Scientist: How does a nanobody grip a helical surface where nonpolar and aromatic side chains lie among charged ones? That is the problem posed by this site on the CRISPR system Cms protein Csm2 from Methanobrevibacter.

The target sequence, possibly one domain of the protein, is: MASYRNQNKDNGEMKKITDEIKNCNMLKDIGIKKFVDVDDGYAYVVAENSKNLKTNQLRKFFAAIRKIEQKNSWDEIESEFYLIKPRMAVSVGRKKMPKPFYKLIMTCMEKVDIGSEEEKMENLKVFIEFFESIVAYHKYLYGE

The starting nanobody is: EVQLVESGGGLVQAGGSLRLSCVASGITVENRVLAWYRQPPGNERDWVATIVLSLPIYADSVKGRFTVSRDNAKNTLYLQMNSLEPEDTATYYCWDKKSGIWGQGTLVTVSS

Structure prediction before any mutation:
């Protein structure tokens, strides 16, 4: 098996970010700067390492996530939030979504549904801003 | 050669407003990832806001009070600062992601 190190290097940035998020207590505890800062934030790095992810797939899932933002309470949000998971899994199975990106997003979502309702809504806000920033940087790097 | 020149800083009372400008040359602001940073006296430089295409992104400490925008005709990036607080006192810098170039900065002082 030639070049398994090269494959690990190609996935290393995504795994590093995913592991850092996995190690936090909840998403809001990391802080928005770490997710979106253009200099050394996660969103730019994720976009750089997601060249094979099509803009249409990103926009599709972001549209679903933005509909969730329009709701006023976790009770209204919860089922729509959890429906994102199987929809992304289908895209992975159809080879339209890279597995490292899927794992990253699943890890983020695990860190949203934690704490009080107020904390869950704060986590959700961070998640939405993170995803929105990924879409924007991806369009900047690879879009028209 | 890329140059970024900030202006619009000054002394303002708490609760007041200022608009900072960053005039660019050697680049076109429309197609850039541009950011505002600030350095409070005696402290490290801190991120304030970024604009990516049409998407503004803000630090929590300024969200709702500051607005970043650009005027493509004047090749200028703006930072509208409202409801200013003494902790907003800093030298404000414009930064271009692609070139890595910083402006020279403009000092904002907010008095209580």
């Amino acid at each position: 098996m030639a070049s398994y190190r090269n494959q690990n290097k190609d996935n290393g940035e995504m795994k590093k970010i995913t592991d850092e998020i996995k190690n936090c207590n909840m998403l809001k505890d990391i802080g928005i700067k770490k997710f979106v800062d253009v200099d050394d934030g996660y969103a730019y790095v994720v976009a750089e390492n997601s060249k094979n992810l099509k803009t249409n797939q990103l926009r599709k899932f972001f549209a679903a996530i933005r509909k969730i933002e329009q709701k006023n309470s976790w009770d209204e949000i919860e089922s729509e939030f959890y429906l994102i998971k199987p929809r992304m899994a289908v895209s992975v199975g159809r080879k339209k979504m890279p597995k490292p990106f899927y794992k990253l997003i699943m890890t983020c979502m695990e860190k949203v549904d934690i704490g009080s309702e107020e904390e869950k809504m704060e986590n959700l806000k961070v998640f939405i801003e993170f995803f929105e920033s990924i879409v924007a940087y991806h369009k900047y790097l690879y879009g028209e | 050669e890329v140059q970024l020149v900030e202006s619009g800083g000054g002394l303002v009372q708490a609760g007041g407003s200022l608009r900072l400008s960053c005039v660019a040359s050697g680049i076109t602001v429309e197609n850039r990832v541009l950011a505002w940073y600030r350095q409070p006296p005696g402290n490290e430089r801190d991120w304030v806001a970024t604009i990516v295409l049409s998407l503004p992104i803000y630090a929590d400490s300024v969200k709702g009070r500051f607005t970043v925008s650009r005027d493509n005709a004047k090749n200028t990036l703006y930072l509208q600062m409202n409801s200013l607080e003494p902790e907003d006192t800093a030298t404000y810098y414009c930064w271009d992601k692609k070139s890595g170039i910083w402006g020279q900065g403009t000092l904002v002082t907010v008095s209580s």

Colleague: Nothing here is measured; structures and outcomes alike come from computational prediction. Numbering runs sequentially along each chain, without an antibody scheme. The target offers Val36, Ala136, Tyr44, Tyr137 and Tyr140 on helices, a loop of Asp37, Val38 and Asp39, and further charges including Lys33, Glu129, Glu132 and Lys139. Each candidate is compared with the baseline, the best design so far.

Scientist: What happens with the nanobody substitutions Val33Trp in CDR1 and Lys97Met in CDR3?

Colleague: The candidate is far inferior by the score, with no reliable binding pose. In the baseline, Val33 rests against target Val38, Tyr137 and Tyr140, while Lys97 hydrogen-bonds to the Val38 backbone and touches Tyr44. Tryptophan may be too bulky, and methionine's side chain cannot donate that bond, but their effects cannot be separated.

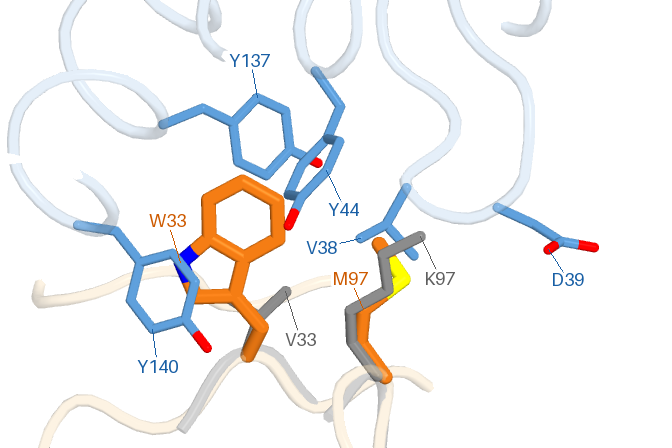
Val33Trp and Lys97Met are overlaid on the baseline pose near target Val38, Tyr44, Tyr137 and Tyr140, with old side chains gray, new ones orange and target residues blue. These views use one predicted model apiece and draw its polar contacts as dashes; the description keeps to bonds found in a majority of the models.

Scientist: What about Asn31Ile in CDR1?

Colleague: Predicted affinity is lower. Both asparagine and isoleucine only graze target Tyr140, so the contacts do not explain the loss.

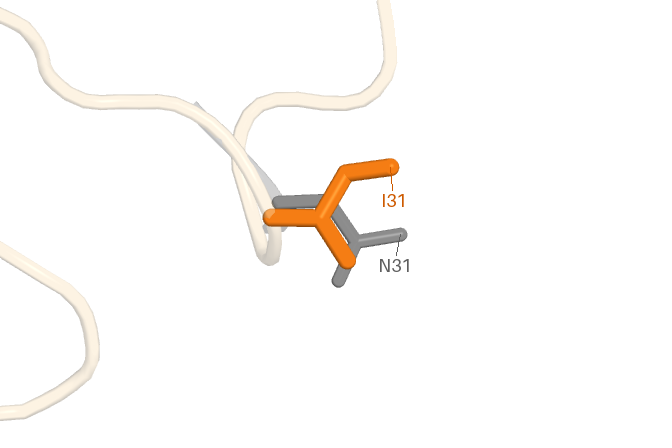
Asn31Ile is shown with no target residue close enough to draw.

Scientist: And Val52Thr in CDR2?

Colleague: It is far inferior by the score, and the complex cannot be modelled with confidence. Val52 lies against target Ala136 and Tyr137. Threonine has nearly the same shape but trades a methyl for a hydroxyl, which is probably costly to bury on that nonpolar patch.

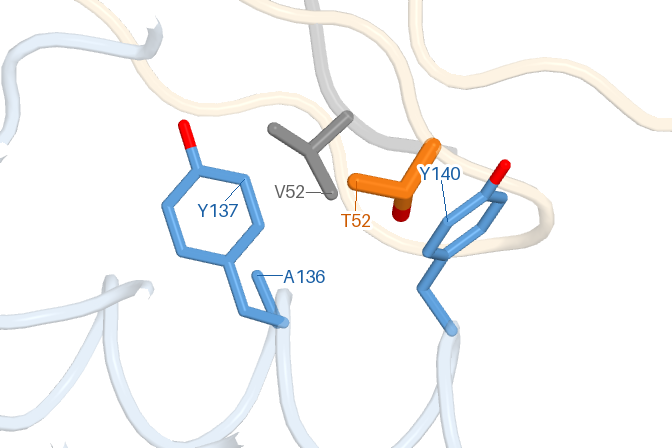
Val52Thr is shown with target Ala136, Tyr137 and Tyr140.

Scientist: How does Arg32Ser in CDR1 fare?

Colleague: Predicted affinity is higher, and this becomes the baseline. Arg32 has no persistent contact with the target, and serine merely brushes Tyr140. Removing a long, charged side chain may help the loop settle, though the contacts offer no clear reason.

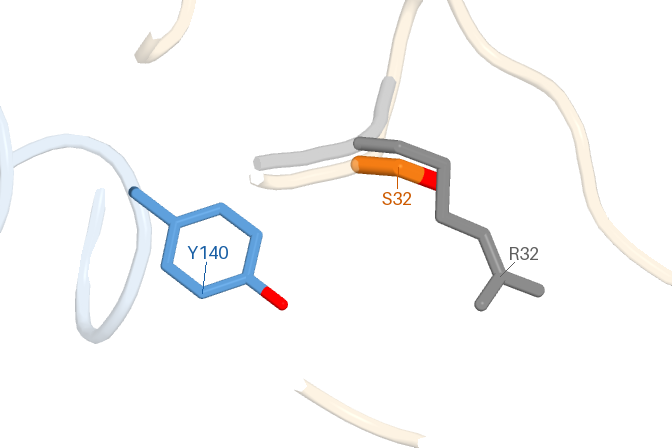
Arg32Ser is shown with target Tyr140.

Scientist: What does Val33Leu do next door?

Colleague: It is superior by the score and is carried forward along with Ser32. In the Ser32 baseline, Val33 contacts target Val38 and Tyr140; leucine keeps both and also reaches Tyr44 and Tyr137. Its extra carbon seems to fill the space among these rings better, even though nanobody Lys97 stops packing against Val38.

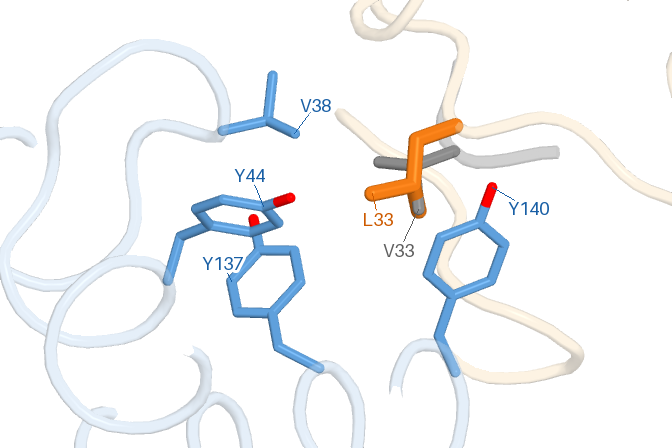
Val33Leu is shown with target Val38, Tyr44, Tyr137 and Tyr140.

Scientist: Suppose Val52Tyr is paired with Tyr58Leu in CDR2.

Colleague: Predicted affinity is much lower, and no dependable pose emerges. A tyrosine ring may not fit where Val52 meets target Ala136 and Tyr137. Tyr58 only skims target Ile32, but it could support the nanobody's own structure, so either substitution may contribute.

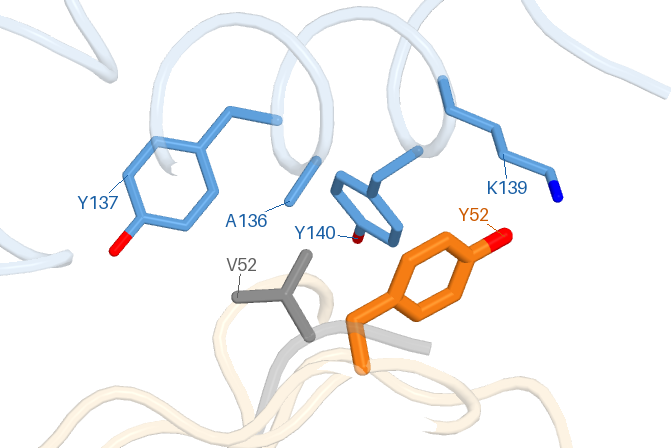
Val52Tyr is shown with target Ala136, Tyr137, Lys139 and Tyr140.

Scientist: What comes of Leu55His, also in CDR2?

Colleague: The candidate is about level by the score, so Leu55 stays. Leucine lies against target Glu132 and Ala136. Histidine keeps only Ala136, while nanobody Ile57 picks up Tyr137. The position apparently accepts a more polar side chain of similar bulk.

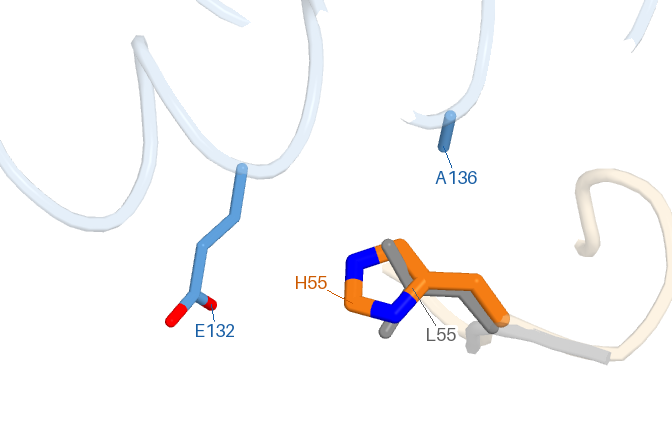
Leu55His is shown with target Glu132 and Ala136.

Scientist: And Ala35Val in CDR1?

Colleague: By the score, it is far inferior. Alanine hardly reaches target Val38, whereas valine presses against it. Nanobody Lys97 regains its packing there, but Thr50 loses its own. The branched side chain may crowd an already snug fit, so a new nonpolar contact need not be a gain.

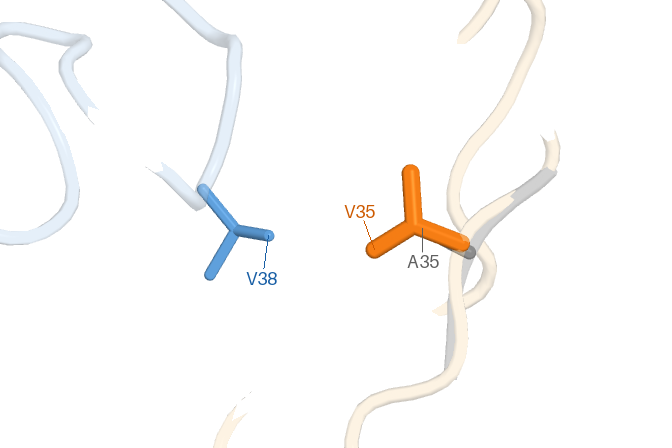
Ala35Val is shown with target Val38.

Scientist: What if position 55 takes Leu55Gly?

Colleague: Predicted affinity is much lower. Glycine holds neither target Glu132 nor Ala136, and nanobody Leu53 also slips off Tyr140. Since histidine is tolerated, the likely need is a side chain that covers Ala136. Glycine's flexibility may loosen CDR2 as well.

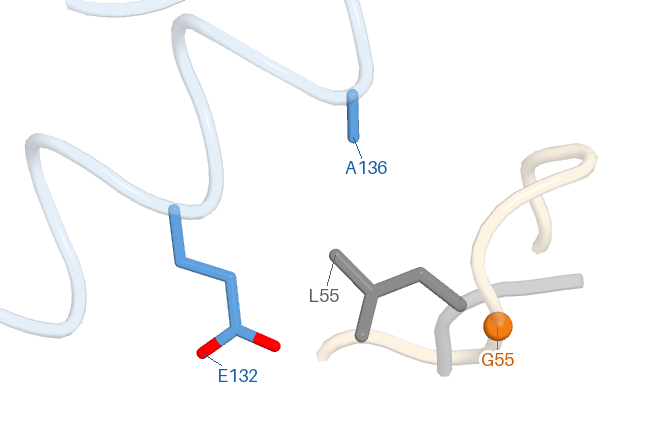
Leu55Gly is shown with target Glu132 and Ala136.

Scientist: How about Lys97Ala in CDR3?

Colleague: This candidate is far inferior by the score. In the current baseline, Lys97 hydrogen-bonds to the backbone of target Val38 and Asp39 and leans on Tyr44. Alanine keeps just a faint touch on Val38. Lysine's length and charged tip both appear to suit this acidic loop.

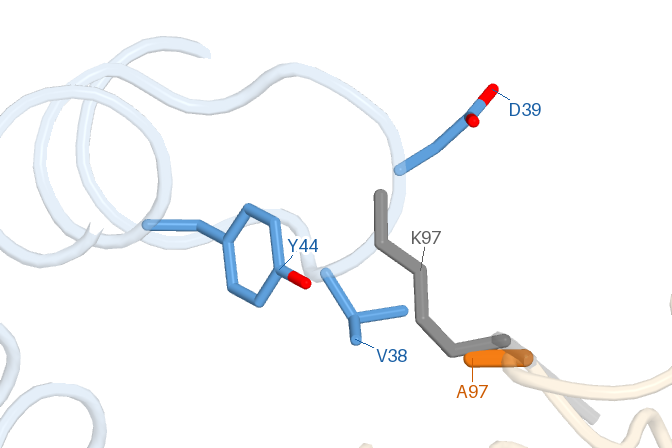
Lys97Ala is shown with target Val38, Asp39 and Tyr44.

Scientist: What does Ile57Arg do in CDR2?

Colleague: Predicted affinity is essentially unchanged, and the baseline stands. Arginine preserves isoleucine's contact with target Val36, lies along Glu129, hydrogen-bonds to its backbone and to Ser133, and forms a salt bridge with Glu132. Nanobody Lys97 also regains packing on Val38. The new polar bonds may only repay the cost of shedding water and immobilizing a flexible side chain.

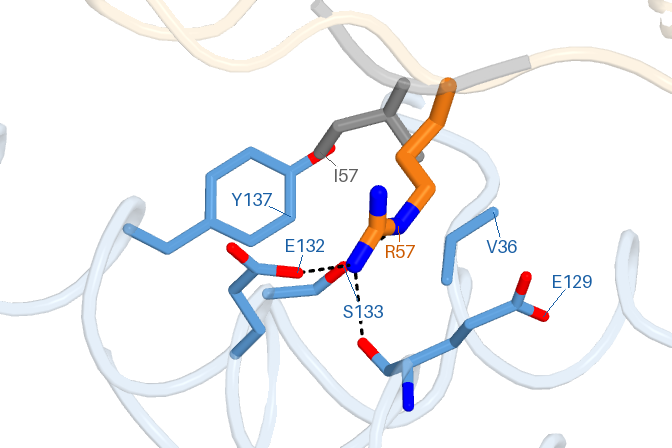
Ile57Arg is shown with target Val36, Glu129, Glu132 and Ser133.

Scientist: And Ser99Thr in CDR3?

Colleague: The score is about the same, and it is not kept. Neither residue makes lasting contact with the target. Elsewhere, nanobody Lys63 comes near the like charge of target Lys125, with no evident net penalty.

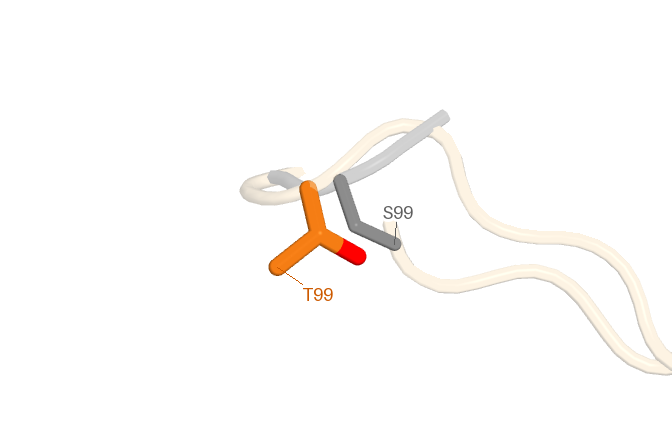
Ser99Thr is shown with no target residue near enough to draw.

Scientist: What about Thr50Leu together with Leu53Ile in CDR2?

Colleague: The pair is inferior by the score. Position 50 still meets target Val38, and position 53 still meets Lys139 and Tyr140. Nanobody Lys97 gains packing on Val38, while Lys63 approaches target Lys125. Altered shape or that repulsion might matter, but the contacts identify no clear cause, and neither substitution can be singled out.

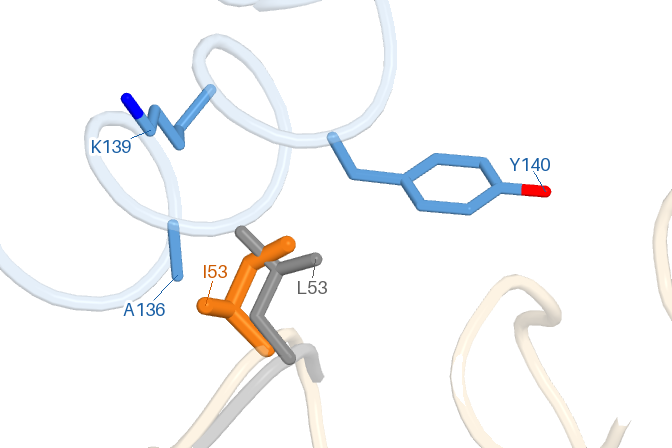
Leu53Ile is shown with target Ala136, Lys139 and Tyr140.

Scientist: How does Val52Thr behave now that the baseline carries Ser32 and Leu33?

Colleague: Predicted affinity is again much lower, although this time there is a pose to inspect. Threonine still touches target Ala136 and Tyr137, but nanobody Leu53 loses Lys139 and Leu55 loses Ala136. Nanobody Ile57 gains Tyr137, and Lys63 nears target Lys125. A poorly accommodated hydroxyl may be disturbing how the whole loop sits.

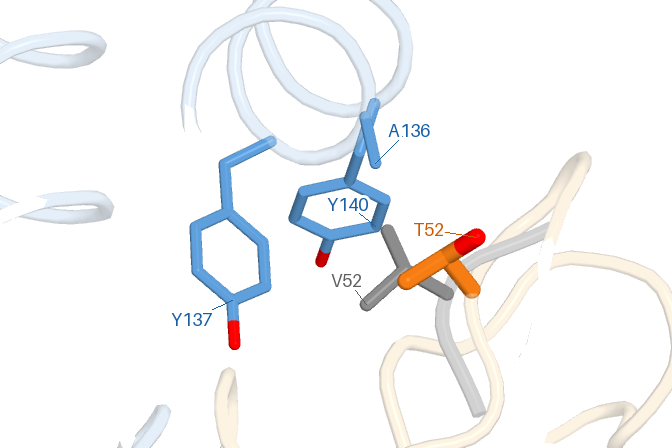
Val52Thr is shown with target Ala136, Tyr137 and Tyr140.

Scientist: What follows from Leu33Glu in CDR1 with Leu53His in CDR2?

Colleague: The result is far inferior by the score and has no trustworthy pose. Glutamate would put a charge where Leu33 nestles among target Val38 and the tyrosines, while histidine replaces the leucine covering Lys139 and Tyr140. Burying the charge is a plausible cause, but it is not tested alone.

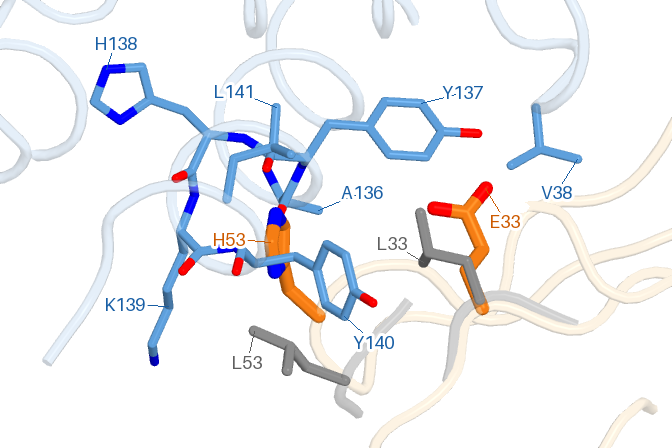
Leu33Glu and Leu53His are overlaid on the baseline pose near target Val38, Tyr137, Lys139 and Tyr140.

Scientist: And Ile57Leu with Ala59Thr, both in CDR2?

Colleague: Predicted affinity is higher, and both join the baseline. Leu57 keeps target Val36 and adds Tyr137. Thr59 lightly touches Ile32, as alanine does, and also Lys33. Nanobody Lys97 gains packing against Asp39. Leucine's different branching may bridge the helices better, but the credit belongs to the pair.

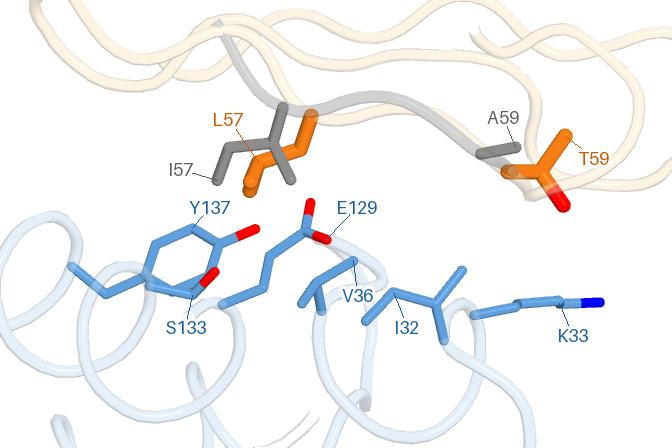
Ile57Leu and Ala59Thr are shown with target Ile32, Lys33, Val36 and Tyr137.

Scientist: What happens when Val52Trp accompanies Leu53His?

Colleague: Predicted affinity is much lower, with no convincing placement on the target. Tryptophan probably overfills valine's spot against target Ala136 and Tyr137, and histidine may replace leucine poorly against Lys139 and Tyr140. Leu53His appears only in combinations, so its own effect is unknown.

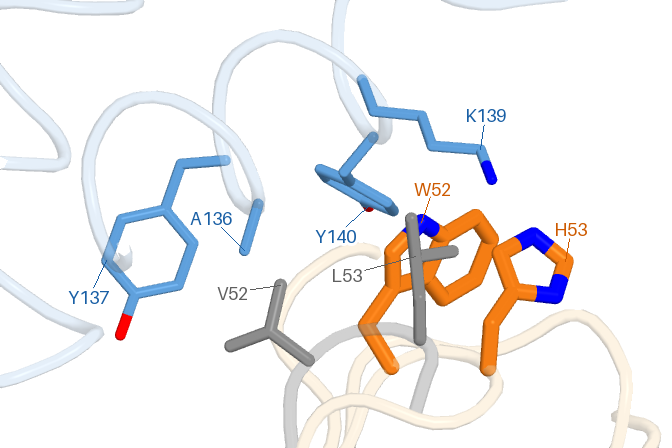
Val52Trp and Leu53His are shown with target Ala136, Tyr137, Lys139 and Tyr140.

Scientist: What about Leu57Ile in CDR2 with Trp95Asp in CDR3?

Colleague: That candidate is far inferior by the score. Ile57 retains target Val36 and Tyr137, but Asp95 loses tryptophan's hold on Val38 and Asp39. Nanobody Tyr37 shifts its hydrogen bond from target Asp37 to Asp39, Lys97 stops packing on Asp39, and the Asn31 backbone loses a hydrogen bond to target Tyr140. Replacing a broad ring with a negative charge beside an acidic loop is the likelier cause, though it is not isolated.

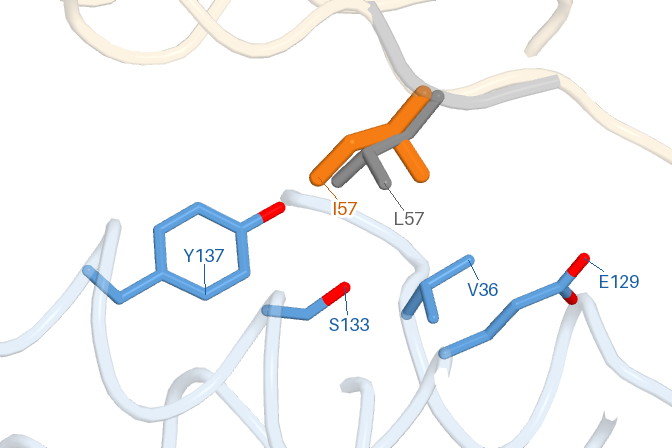
Leu57Ile is shown with target Val36, Glu129, Ser133 and Tyr137.

Scientist: Which design is best overall?

Colleague: The one carrying Arg32Ser, Val33Leu, Ile57Leu and Ala59Thr. Its predicted affinity is much higher than that of the starting nanobody, and its interface is modelled with confidence.

Its sequence is: EVQLVESGGGLVQAGGSLRLSCVASGITVENSLLAWYRQPPGNERDWVATIVLSLPLYTDSVKGRFTVSRDNAKNTLYLQMNSLEPEDTATYYCWDKKSGIWGQGTLVTVSS

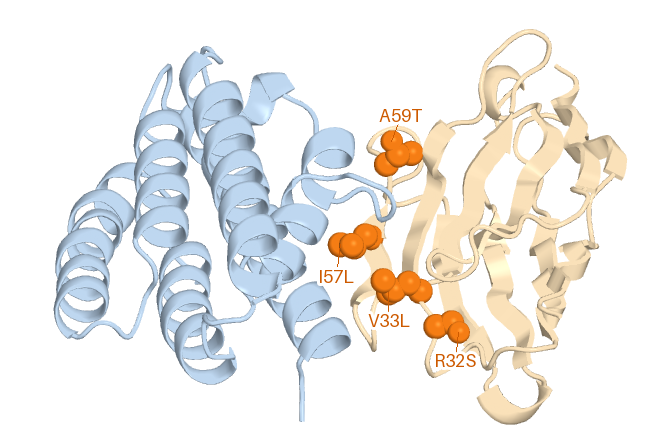
The whole final complex is shown with the target pale blue, the nanobody pale orange and the side chains that differ from the start as orange spheres.

Scientist: So what does this target want from a binder?

Colleague: The predictions favor closely fitted nonpolar side chains over its valines, alanine and tyrosines. Nanobody position 33 does best with leucine, among target Val38, Tyr44, Tyr137 and Tyr140. Position 52 favors valine against Ala136 and Tyr137, and position 55 needs some bulk over Ala136, from leucine or histidine. Leu53 covers Lys139 and Tyr140, while Leu57, favored together with Thr59, spans Val36 and Tyr137. Serine is preferred to arginine at 32, and asparagine to isoleucine at 31.

Around the target's acidic loop, the predictions favor keeping nanobody Trp95 and Thr50 against Val38, a small Ala35 beside them, and Lys97 to bond with the backbone and form a salt bridge with Asp39. The framework contributes too, although no candidate tests it: nanobody Trp47 rests on target Lys33, Val36 and Asp37, Tyr37 hydrogen-bonds to target Asp37, and Asp46 and Lys63 pair with target Lys33 and Glu129, respectively.

The predictions argue against threonine at 52, valine at 35, and stripping the side chain from 55 or 97. Large rings at 33 or 52 and acids at 33 or 95 also look unfavorable, though that evidence comes only from paired substitutions. Extra polar bonds from position 57 bring no computed gain; a good fit on the nonpolar patch appears to matter more.